A binder at this site had to cover exposed aromatic and aliphatic side chains while accommodating the acidic and basic residues scattered among them. The target was a DNA primase/polymerase bifunctional N-terminal domain-containing protein from Streptomyces, possibly just one domain of it, and the binder was a 65-residue miniprotein. Nothing was assayed: all structures and effects on binding were model predictions.

Target sequence: MLRRRRMEADIRIARWLASSITEPDFAYEDWQRGRPAVLRVGVRFDAVKMHPNLVHAALGVTGVTDVVDAMPVMIGGPVVAHPGPWYHALVPVGTCARWGEPYGTMLGVGGWLKVPHPSNRGTSDVHWASPVVAPGQLCDPGDVAALLRAGAGKLGDNA

Starting binder: MARLRLSEEQIEELEAAGREHGIFGDITDPEDIRKAILLGAADIKAGDRDDEGGYRAAVVAILER

Predicted complex (target, then binder):
């Protein structure tokens, strides 16, 4: 068990996430109340909104626990699940401007995203489907694109 | 914390502008919308140019009334 090191990492990760807004205390207050924080997109991360049908087809699973188990294997970076479920992969700032894929909706500068505390790995309706394990860790946009293309291929094969 | 104070009327106008310009994404909870409005307006007033230009112009106009 890496409990002390994990807690220390979560503190640094939470600080990094909260630095997305000029008033980080709003984020800490939300997280203390068990709520996701309202964070600004385009400051520390852009986001790719992923349709649940594509994600579930690509992973071959649909249940919350199964997705949490499979997503990190498929995408080695942070992904937030929202009710629906909708999924948001956190990607480098600037990805929105370069996104040429037919799948996925980019969220960039000017946008807002609800983001759970780093420790929330599946106990609430907004949770990490794939965890952030270090400050500044982001998904490779190519991996996100590949997941979505795989999902689209599976859906086309099995109409 | 106590940097930008908005009237309820200003918040309603900013919410309408934000919806028109699509800045809230999938956020629907009224308390979360209010936070995005307060944080975004504070950034715009401070001269931070991270926002969508049409929304920025609307915010400036509302805050100056």
């Amino acid at each position: 068990m890496l409990r002390r090191r994990r807690m220390e990492a979560d503190i640094r990760i939470a600080r990094w996430l909260a630095s997305s807004i000029t008033e980080p205390d709003f984020a800490y207050e939300d997280w203390q109340r068990g709520r996701p924080a309202v964070l600004r997109v385009g400051v520390r991360f852009d986001a790719v909104k992923m349709h649940p049908n594509l994600v579930h087809a690509a992973l071959g699973v649909t249940g919350v626990t199964d997705v949490v188990d499979a997503m990190p294997v498929m995408i080695g970076g942070p992904v937030v699940a929202h009710p629906g479920p909708w999924y948001h992969a956190l990607v480098p700032v600037g990805t929105c401007a370069r996104w040429g894929e037919p799948y996925g909706t980019m969220l960039g500068v000017g946008g807002w995203l609800k983001v759970p505390h780093p420790s929330n790995r599946g106990t609430s309706d907004v949770h990490w489907a794939s965890p952030v394990v270090a400050p500044g860790q982001l998904c490779d946009p190519g991996d996100v694109a590949a997941l979505l293309r795989a999902g689209a291929g599976k859906l086309g094969d099995n109409a | 914390m106590a940097r930008l104070r908005l009237s309820e009327e200003q918040i309603e106008e900013l919410e309408a502008a934000g919806r028109e310009h699509g800045i809230f994404g999938d956020i629907t909870d009224p308390e979360d919308i209010r936070k995005a409005i307060l944080l975004g307006a504070a950034d715009i007033k401070a001269g931070d140019r991270d926002d969508e230009g049409g929304y920025r112009a609307a915010v400036v106009a509302i805050l100056e009334r």

The binder's second helix laid Ala36 against target Trp112, and Leu39 against target Ile21, Phe26 and Trp112. From the preceding loop, binder Ile27 reached target Trp112, Leu113 and Lys114. Around these, binder Asp26, Asp32, Lys35 and Asp43 formed salt bridges that included target Lys49, Lys114, Asp30 and Arg40, respectively. Every replacement was made in the binder, starting from the best design so far, the incumbent.

The first design combined D43E and D51Y, and ranked about level with the start. Glu43 kept the salt bridge to target Arg40 but gave up the hydrogen bond to target Thr22, while Tyr51 packed against Arg40 and hydrogen-bonded to it. Gains and losses may have cancelled, and neither replacement was kept.

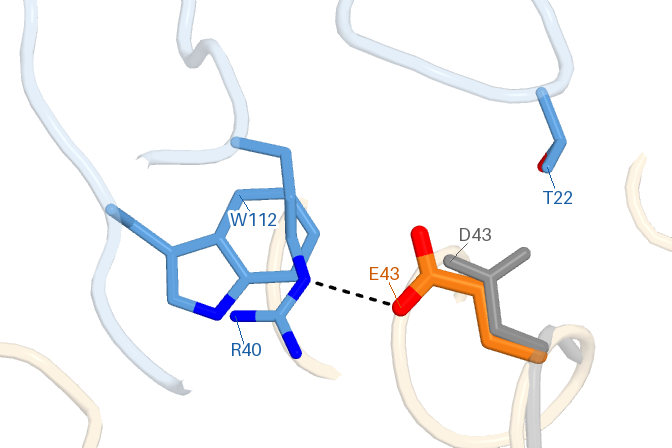
D43E beside target Thr22, Arg40 and Trp112, with the old side chain gray, the new one orange and target residues blue. The close-ups each come from a single predicted structure, whose polar contacts are dashed; the text counts only contacts that most of the models share.

With I27M, A36L and D50V, the modelled interface deteriorated. Leu36 added contact with target Val38 and Val50 settled against target Arg40 and Val109, but Met27 no longer reached target Leu113. Binder Ile23 also lost its backbone hydrogen bond to target Trp112. Extra nonpolar contact was evidently not enough, though no single replacement could be blamed.

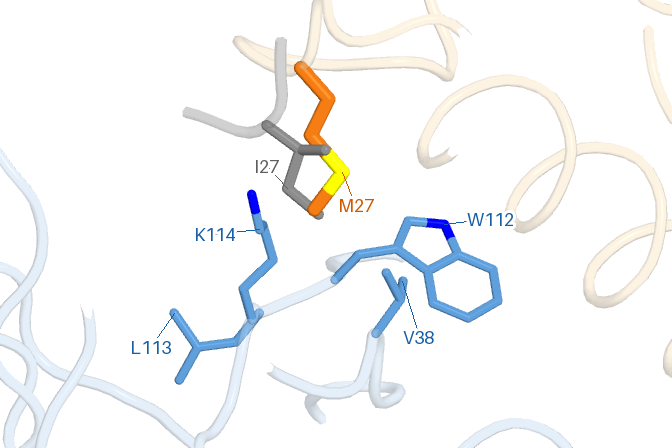
I27M with target Val38, Trp112, Leu113 and Lys114.

I27L with A46R came out ahead in the prediction and became the incumbent. Leu27 held on to target Trp112 and Lys114 while releasing Leu113, and Arg46 only grazed target Thr22. The backbone bond from binder Ile23 disappeared here too, so the contacts offered little explanation for the gain.

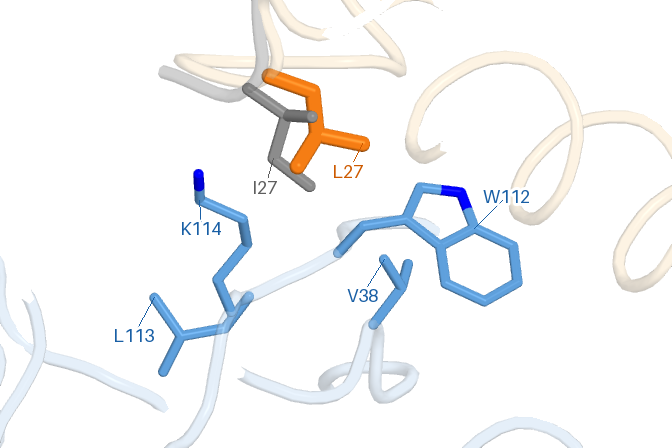
I27L among target Val38, Trp112, Leu113 and Lys114.

D50L, made alone, was far superior by the score and was carried forward. In the loop after the second helix, Asp50 had merely brushed target Val109. Leu50 packed against target Arg40, Val43 and Val109, and its backbone hydrogen-bonded to that of target Gly110. Leucine probably suited this patch because it could cover the valines and arginine's aliphatic stem without the cost of stripping water from a carboxylate.

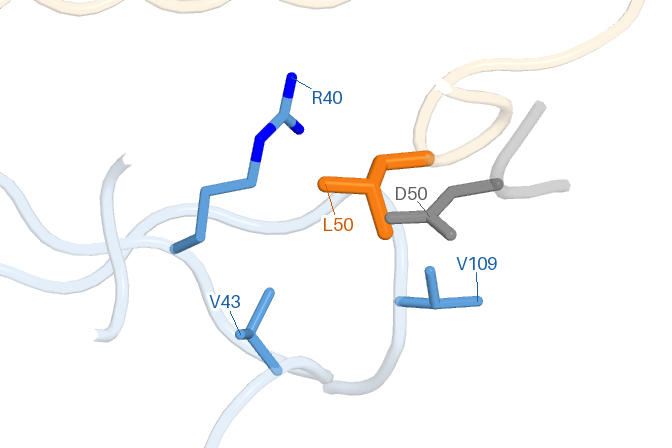
D50L with target Arg40, Val43 and Val109.

The next design, L39E with D51L, ranked far worse. Glu39 found hydrogen bonds to target Thr22 and the backbone of Thr22 and Glu23, but brought a charge among target Ile21, Phe26 and Trp112, a likely desolvation penalty. Leu51 forfeited the salt bridge that Asp51 now made with target Arg40, and binder Leu50 lost its backbone bond to target Gly110.

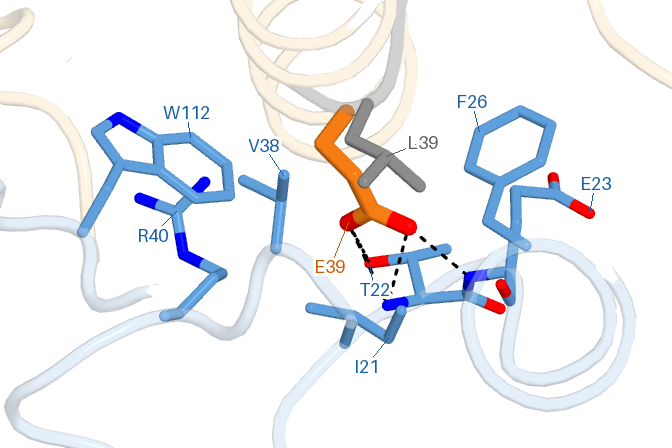
L39E amid target Ile21, Thr22, Glu23, Phe26 and Trp112.

M1N, R3W and R46Q together fell behind in the prediction. Binder Arg3 had lain against target Phe26 and paired with target Glu23 and Glu29; Trp3 kept only packing against Glu23. Gln46 lost the hydrogen bond Arg46 had by then formed to target Thr22, and position 1 remained marginal. Removing a cation from that acidic edge was a plausible cause.

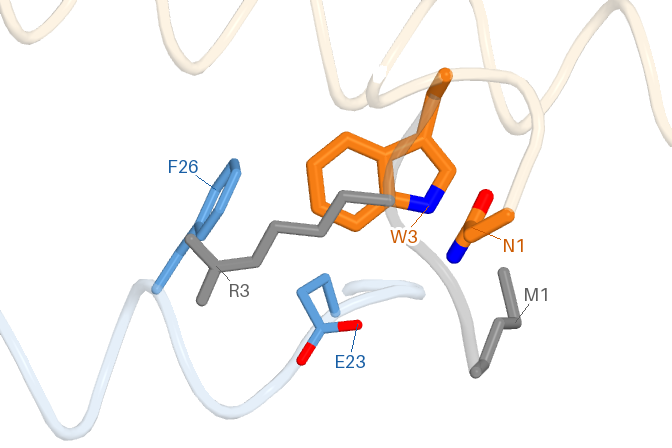
R3W and M1N with target Glu23 and Phe26, the old binder laid onto the new pose.

When L39E was paired with D43W, the modelled interface deteriorated sharply. Glu39 again made polar contacts around target Thr22, this time losing target Phe26. Trp43 rested against target Thr22 and Arg40 but replaced neither the hydrogen bond nor the salt bridge of Asp43. The design had put charge on a nonpolar surface and removed it from beside a cation, and either could have hurt.

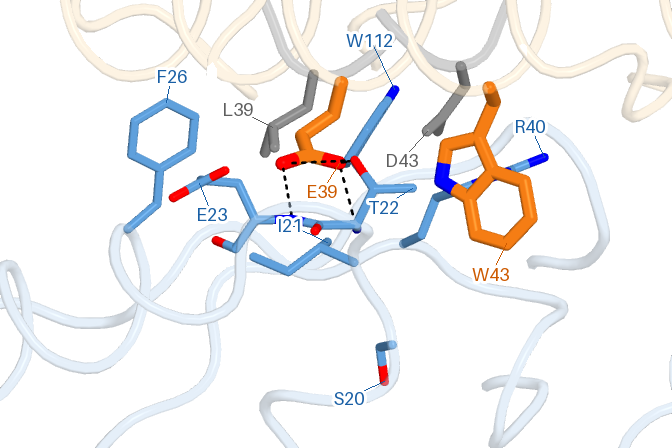
L39E and D43W with target Ile21, Thr22, Phe26, Arg40 and Trp112.

A design carrying L14I, R46A and A61E was essentially tied with the incumbent and was not kept. Positions 14 and 61, in the binder's first and third helices, had no lasting target contact before or after. Ala46 abandoned target Thr22 at no apparent cost, suggesting that the hydrogen bond from Arg46 was dispensable.

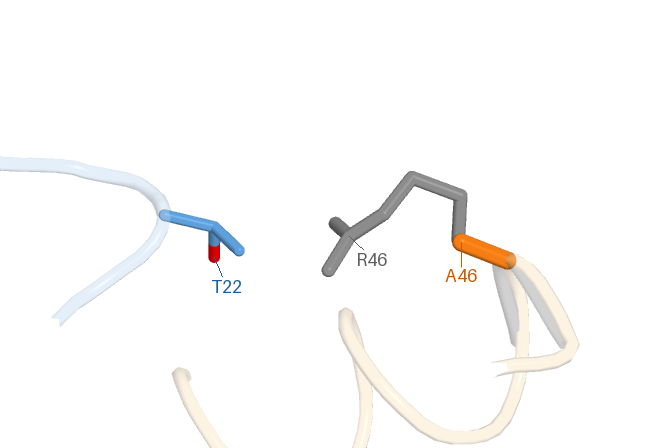
R46A near target Thr22.

R3T, E31P and R46L made a design far inferior by the score. None of the new side chains held a target contact. Gone were the links from Arg3 to target Glu23, Phe26 and Glu29, from Glu31 to target Arg33, and from Arg46 to target Thr22. Since alanine had been tolerated at 46, suspicion fell on the lost salt bridges, or on proline disturbing the second helix.

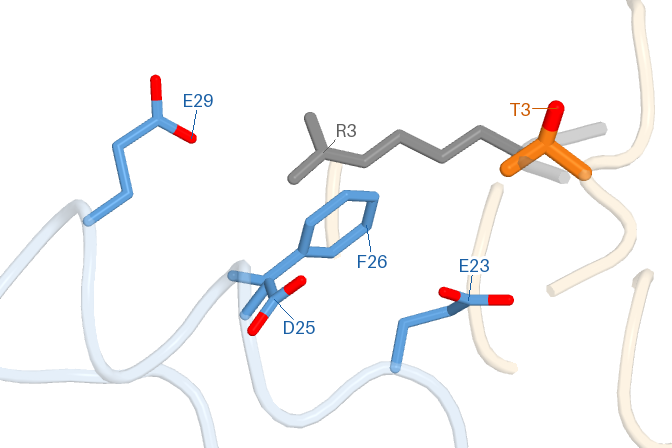
R3T with target Glu23, Asp25, Phe26 and Glu29.

The modelled interface improved with D29S, A36I and D48L, and this design took over as incumbent. Ile36 spanned target Val38 and Trp112, where alanine had reached only the tryptophan, and binder Leu27 shifted from Trp112 to Val38. Ser29 surrendered a salt bridge to target Arg35, while Leu48 stayed peripheral. Better nonpolar filling may have helped, but Leu36 had touched the same pair in a design that ranked worse, and isoleucine was never tested alone.

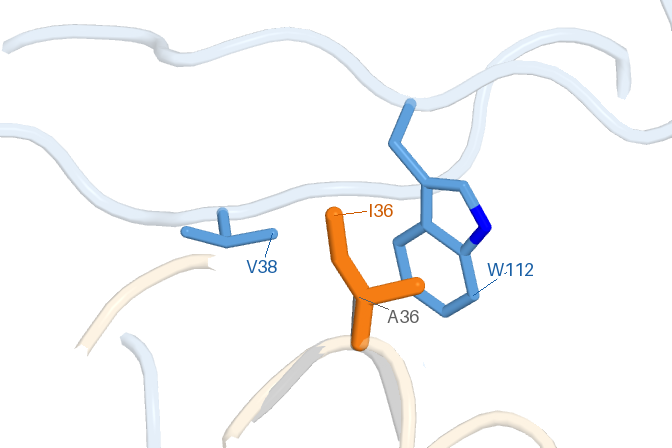
A36I with target Val38 and Trp112.

D26Y, E31D and D51W came out far behind in the prediction. Tyr26 lost the salt bridge to target Lys49, and the shorter Asp31 reached neither target Arg33 nor Arg35. Trp51 traded its ion pair with target Arg40 for packing on Arg40 and Trp112, while binder Asp43 and Leu50 also lost hold of that arginine. The thinning of charge pairs around the rim probably outweighed the new packing.

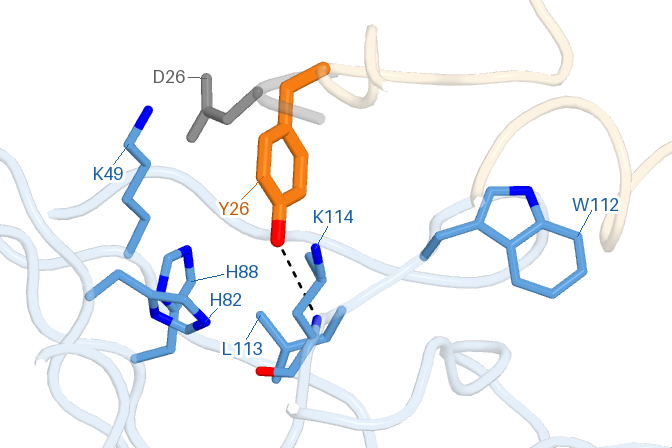
D26Y with target Lys49, His82, Trp112, Leu113 and Lys114.

The combination of K35Q and L39W ranked far worse. Lys35 had lain across target Phe26 and paired with target Asp30, whereas Gln35 did neither. Trp39 retained target Phe26 and Trp112 but lost Ile21, perhaps because the rigid indole fitted less well than leucine.

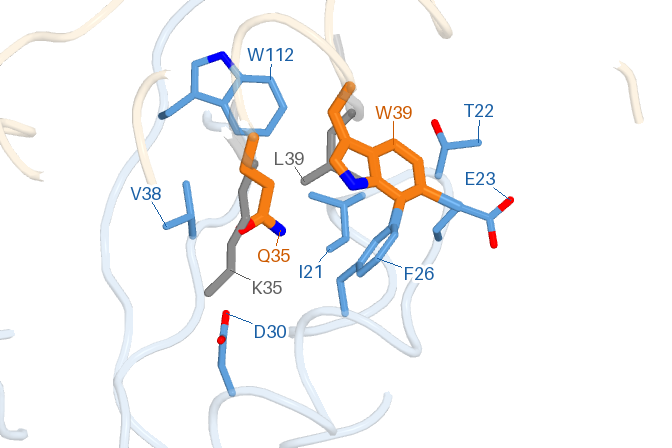
L39W and K35Q with target Ile21, Phe26, Asp30 and Trp112.

K35D, D43E and D51N proved inferior by the score. Asp35 still touched target Phe26, but now faced target Asp30 with a like charge. Glu43 kept its salt bridge to target Arg40, while Asn51 offered that arginine only a hydrogen bond. Because Glu43 and a neutral residue at 51 had been tolerated earlier, the charge reversal was the leading suspect.

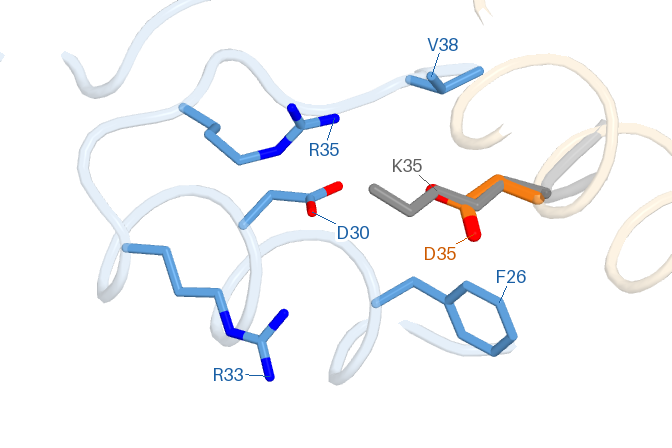
K35D with target Phe26, Asp30, Arg33 and Arg35.

With G40D and R56H the modelled interface deteriorated markedly. Binder Gly40 had just skimmed target Arg40 and Trp112, and Asp40 gained a salt bridge to the arginine. However, binder Leu50 lost its contacts with target Arg40 and Val43, as though the added side chain had disrupted that packing. Position 56, in the third helix, stayed clear of the target, although an effect on the fold could not be excluded.

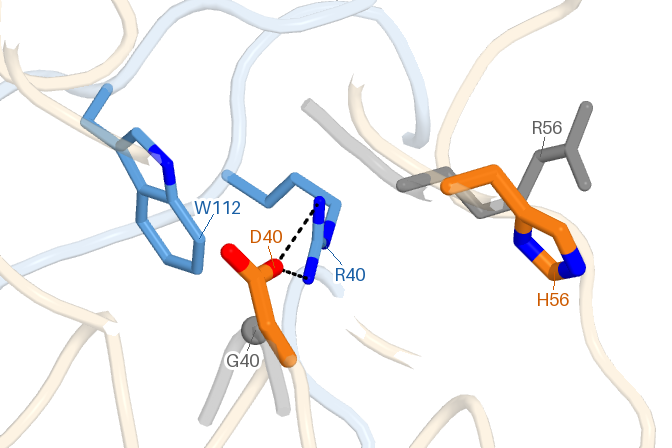
G40D and R56H, with target Arg40 and Trp112.

A design with D26E, E31L and L39R ranked worse. Glu26 preserved the salt bridge to target Lys49, but Leu31 exchanged ion pairs with target Arg33 and Arg35 for packing on Arg35. Arg39 reached target Asp30 and the backbone of Val38 while leaving Ile21. Its new polar contacts apparently did not repay the combined losses.

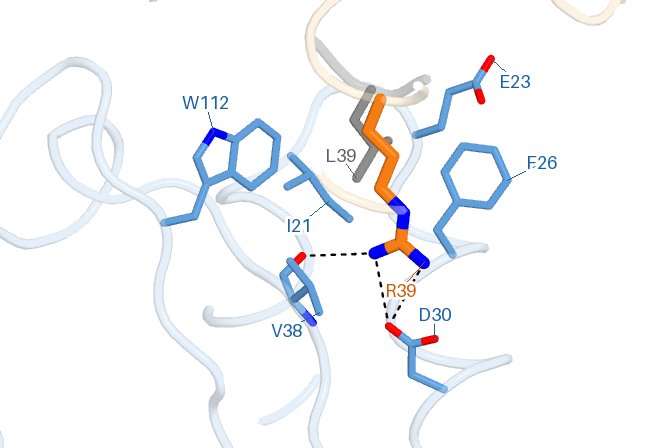
L39R with target Ile21, Phe26, Asp30, Val38 and Trp112.

L27E with R46Y finished far behind in the prediction. Leu27 had sat against target Val38 and Lys114; Glu27 made no stable contact, even with the lysine, and neighbouring binder Asp26 lost target Lys49. Tyr46 let go of target Thr22 and Glu23. The loop may have needed a nonpolar anchor to stay seated.

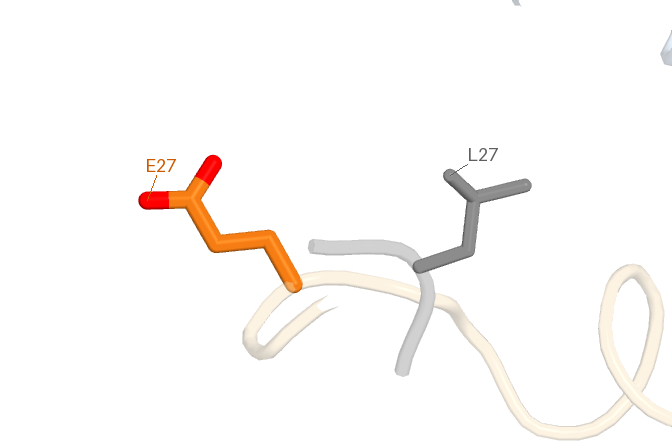
L27E, with the old binder laid onto the new pose and no target residue close enough to draw.

The design bearing L27Y, I36V and D43F was far inferior by the score. Tyr27 hydrogen-bonded to the backbone of target Trp112 and Lys114, and Phe43 spread from target Ile21 to Trp112. Yet positions 27 and 36 both lost target Val38, and Phe43 could neither pair with target Arg40 nor hydrogen-bond to target Thr22. Broader contact seemed a poor substitute for matched chemistry.

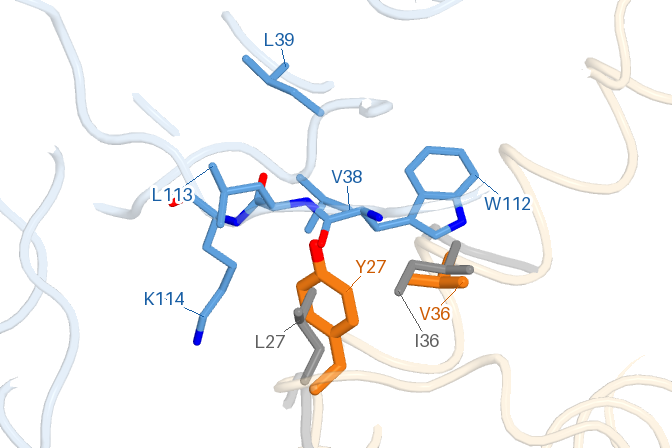
L27Y and I36V with target Val38, Trp112, Leu113 and Lys114.

L27V, D32N and L48V ranked far worse, and the binder could not be placed with confidence. Leu27 and Asp32 had both met target Val38 and Lys114, while Leu48 was marginal. Shortening the leucine at 27 and neutralising the aspartate might have loosened that shared site, but there were no reliable new contacts to inspect.

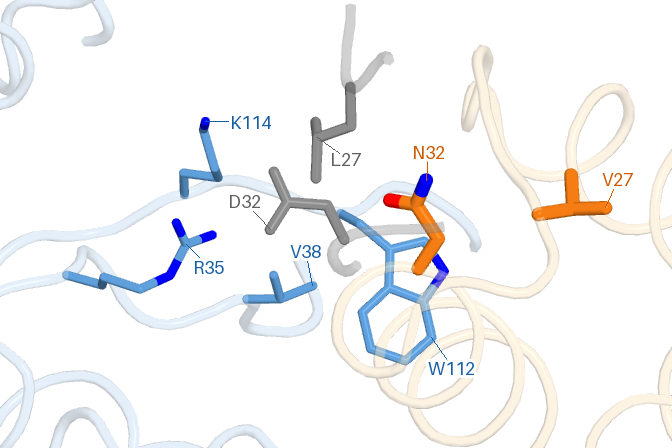
L27V and D32N, laid onto the earlier design's pose, with target Arg35, Val38, Trp112 and Lys114.

D32E with D43L also came out far behind in the prediction, again without a trustworthy binding geometry. Glu32 lengthened the partner of target Lys114, and Leu43 removed the carboxylate serving target Thr22 and Arg40. Their separate effects could not be resolved.

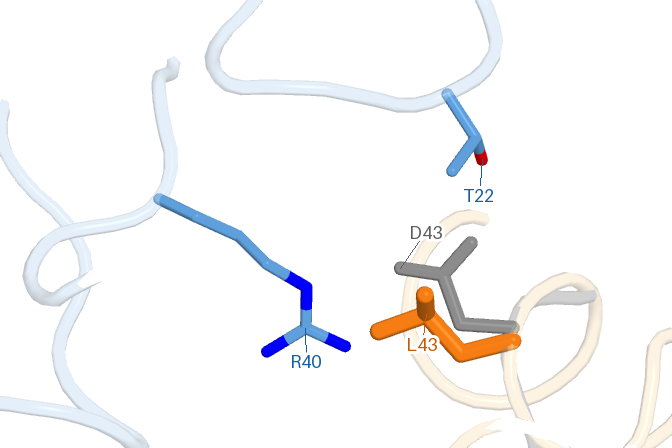
D43L, laid onto the earlier design's pose, with target Thr22 and Arg40.

The best design overall was the tenth, carrying I27L, D29S, A36I, A46R, D48L and D50L. It ranked far better than the start, with a confidently predicted interface.

Final binder: MARLRLSEEQIEELEAAGREHGIFGDLTSPEDIRKIILLGAADIKRGLRLDEGGYRAAVVAILER

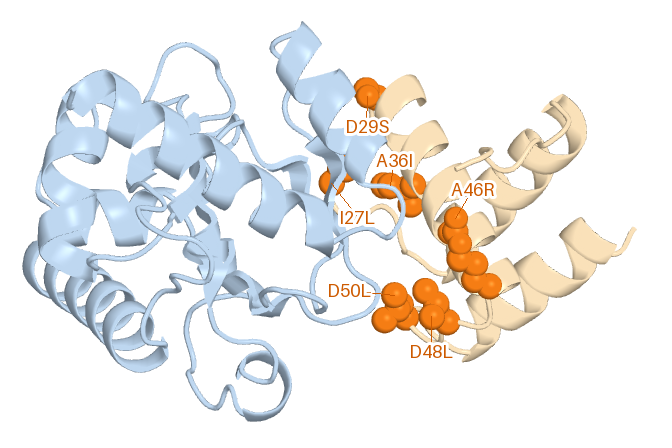
The whole final complex, with the target pale blue, the binder pale orange and side chains differing from the start as orange spheres.

The predictions favored aliphatic side chains on this target's nonpolar patches. The clearest case was binder Leu50 against target Arg40, Val43 and Val109, the only replacement tested alone. The rest of the nonpolar interface came from binder Leu39 on target Ile21, Phe26 and Trp112, Ile36 on target Val38 and Trp112, and Leu27 on target Val38 and Lys114.

Around that core they favored complementary charges: binder Arg3 and Lys35 facing target Glu29 and Asp30, and binder acids at 26, 31, 32 and 43 facing target Lys49, Arg33 and Arg35, Lys114, and Arg40, respectively. Positions 46 and 51 appeared more forgiving. Though the evidence came from combined replacements, the predictions argued against charged or aromatic residues at 27 and 39, nonpolar residues at 43, an acid at 35, and replacing binder Gly40 with aspartate.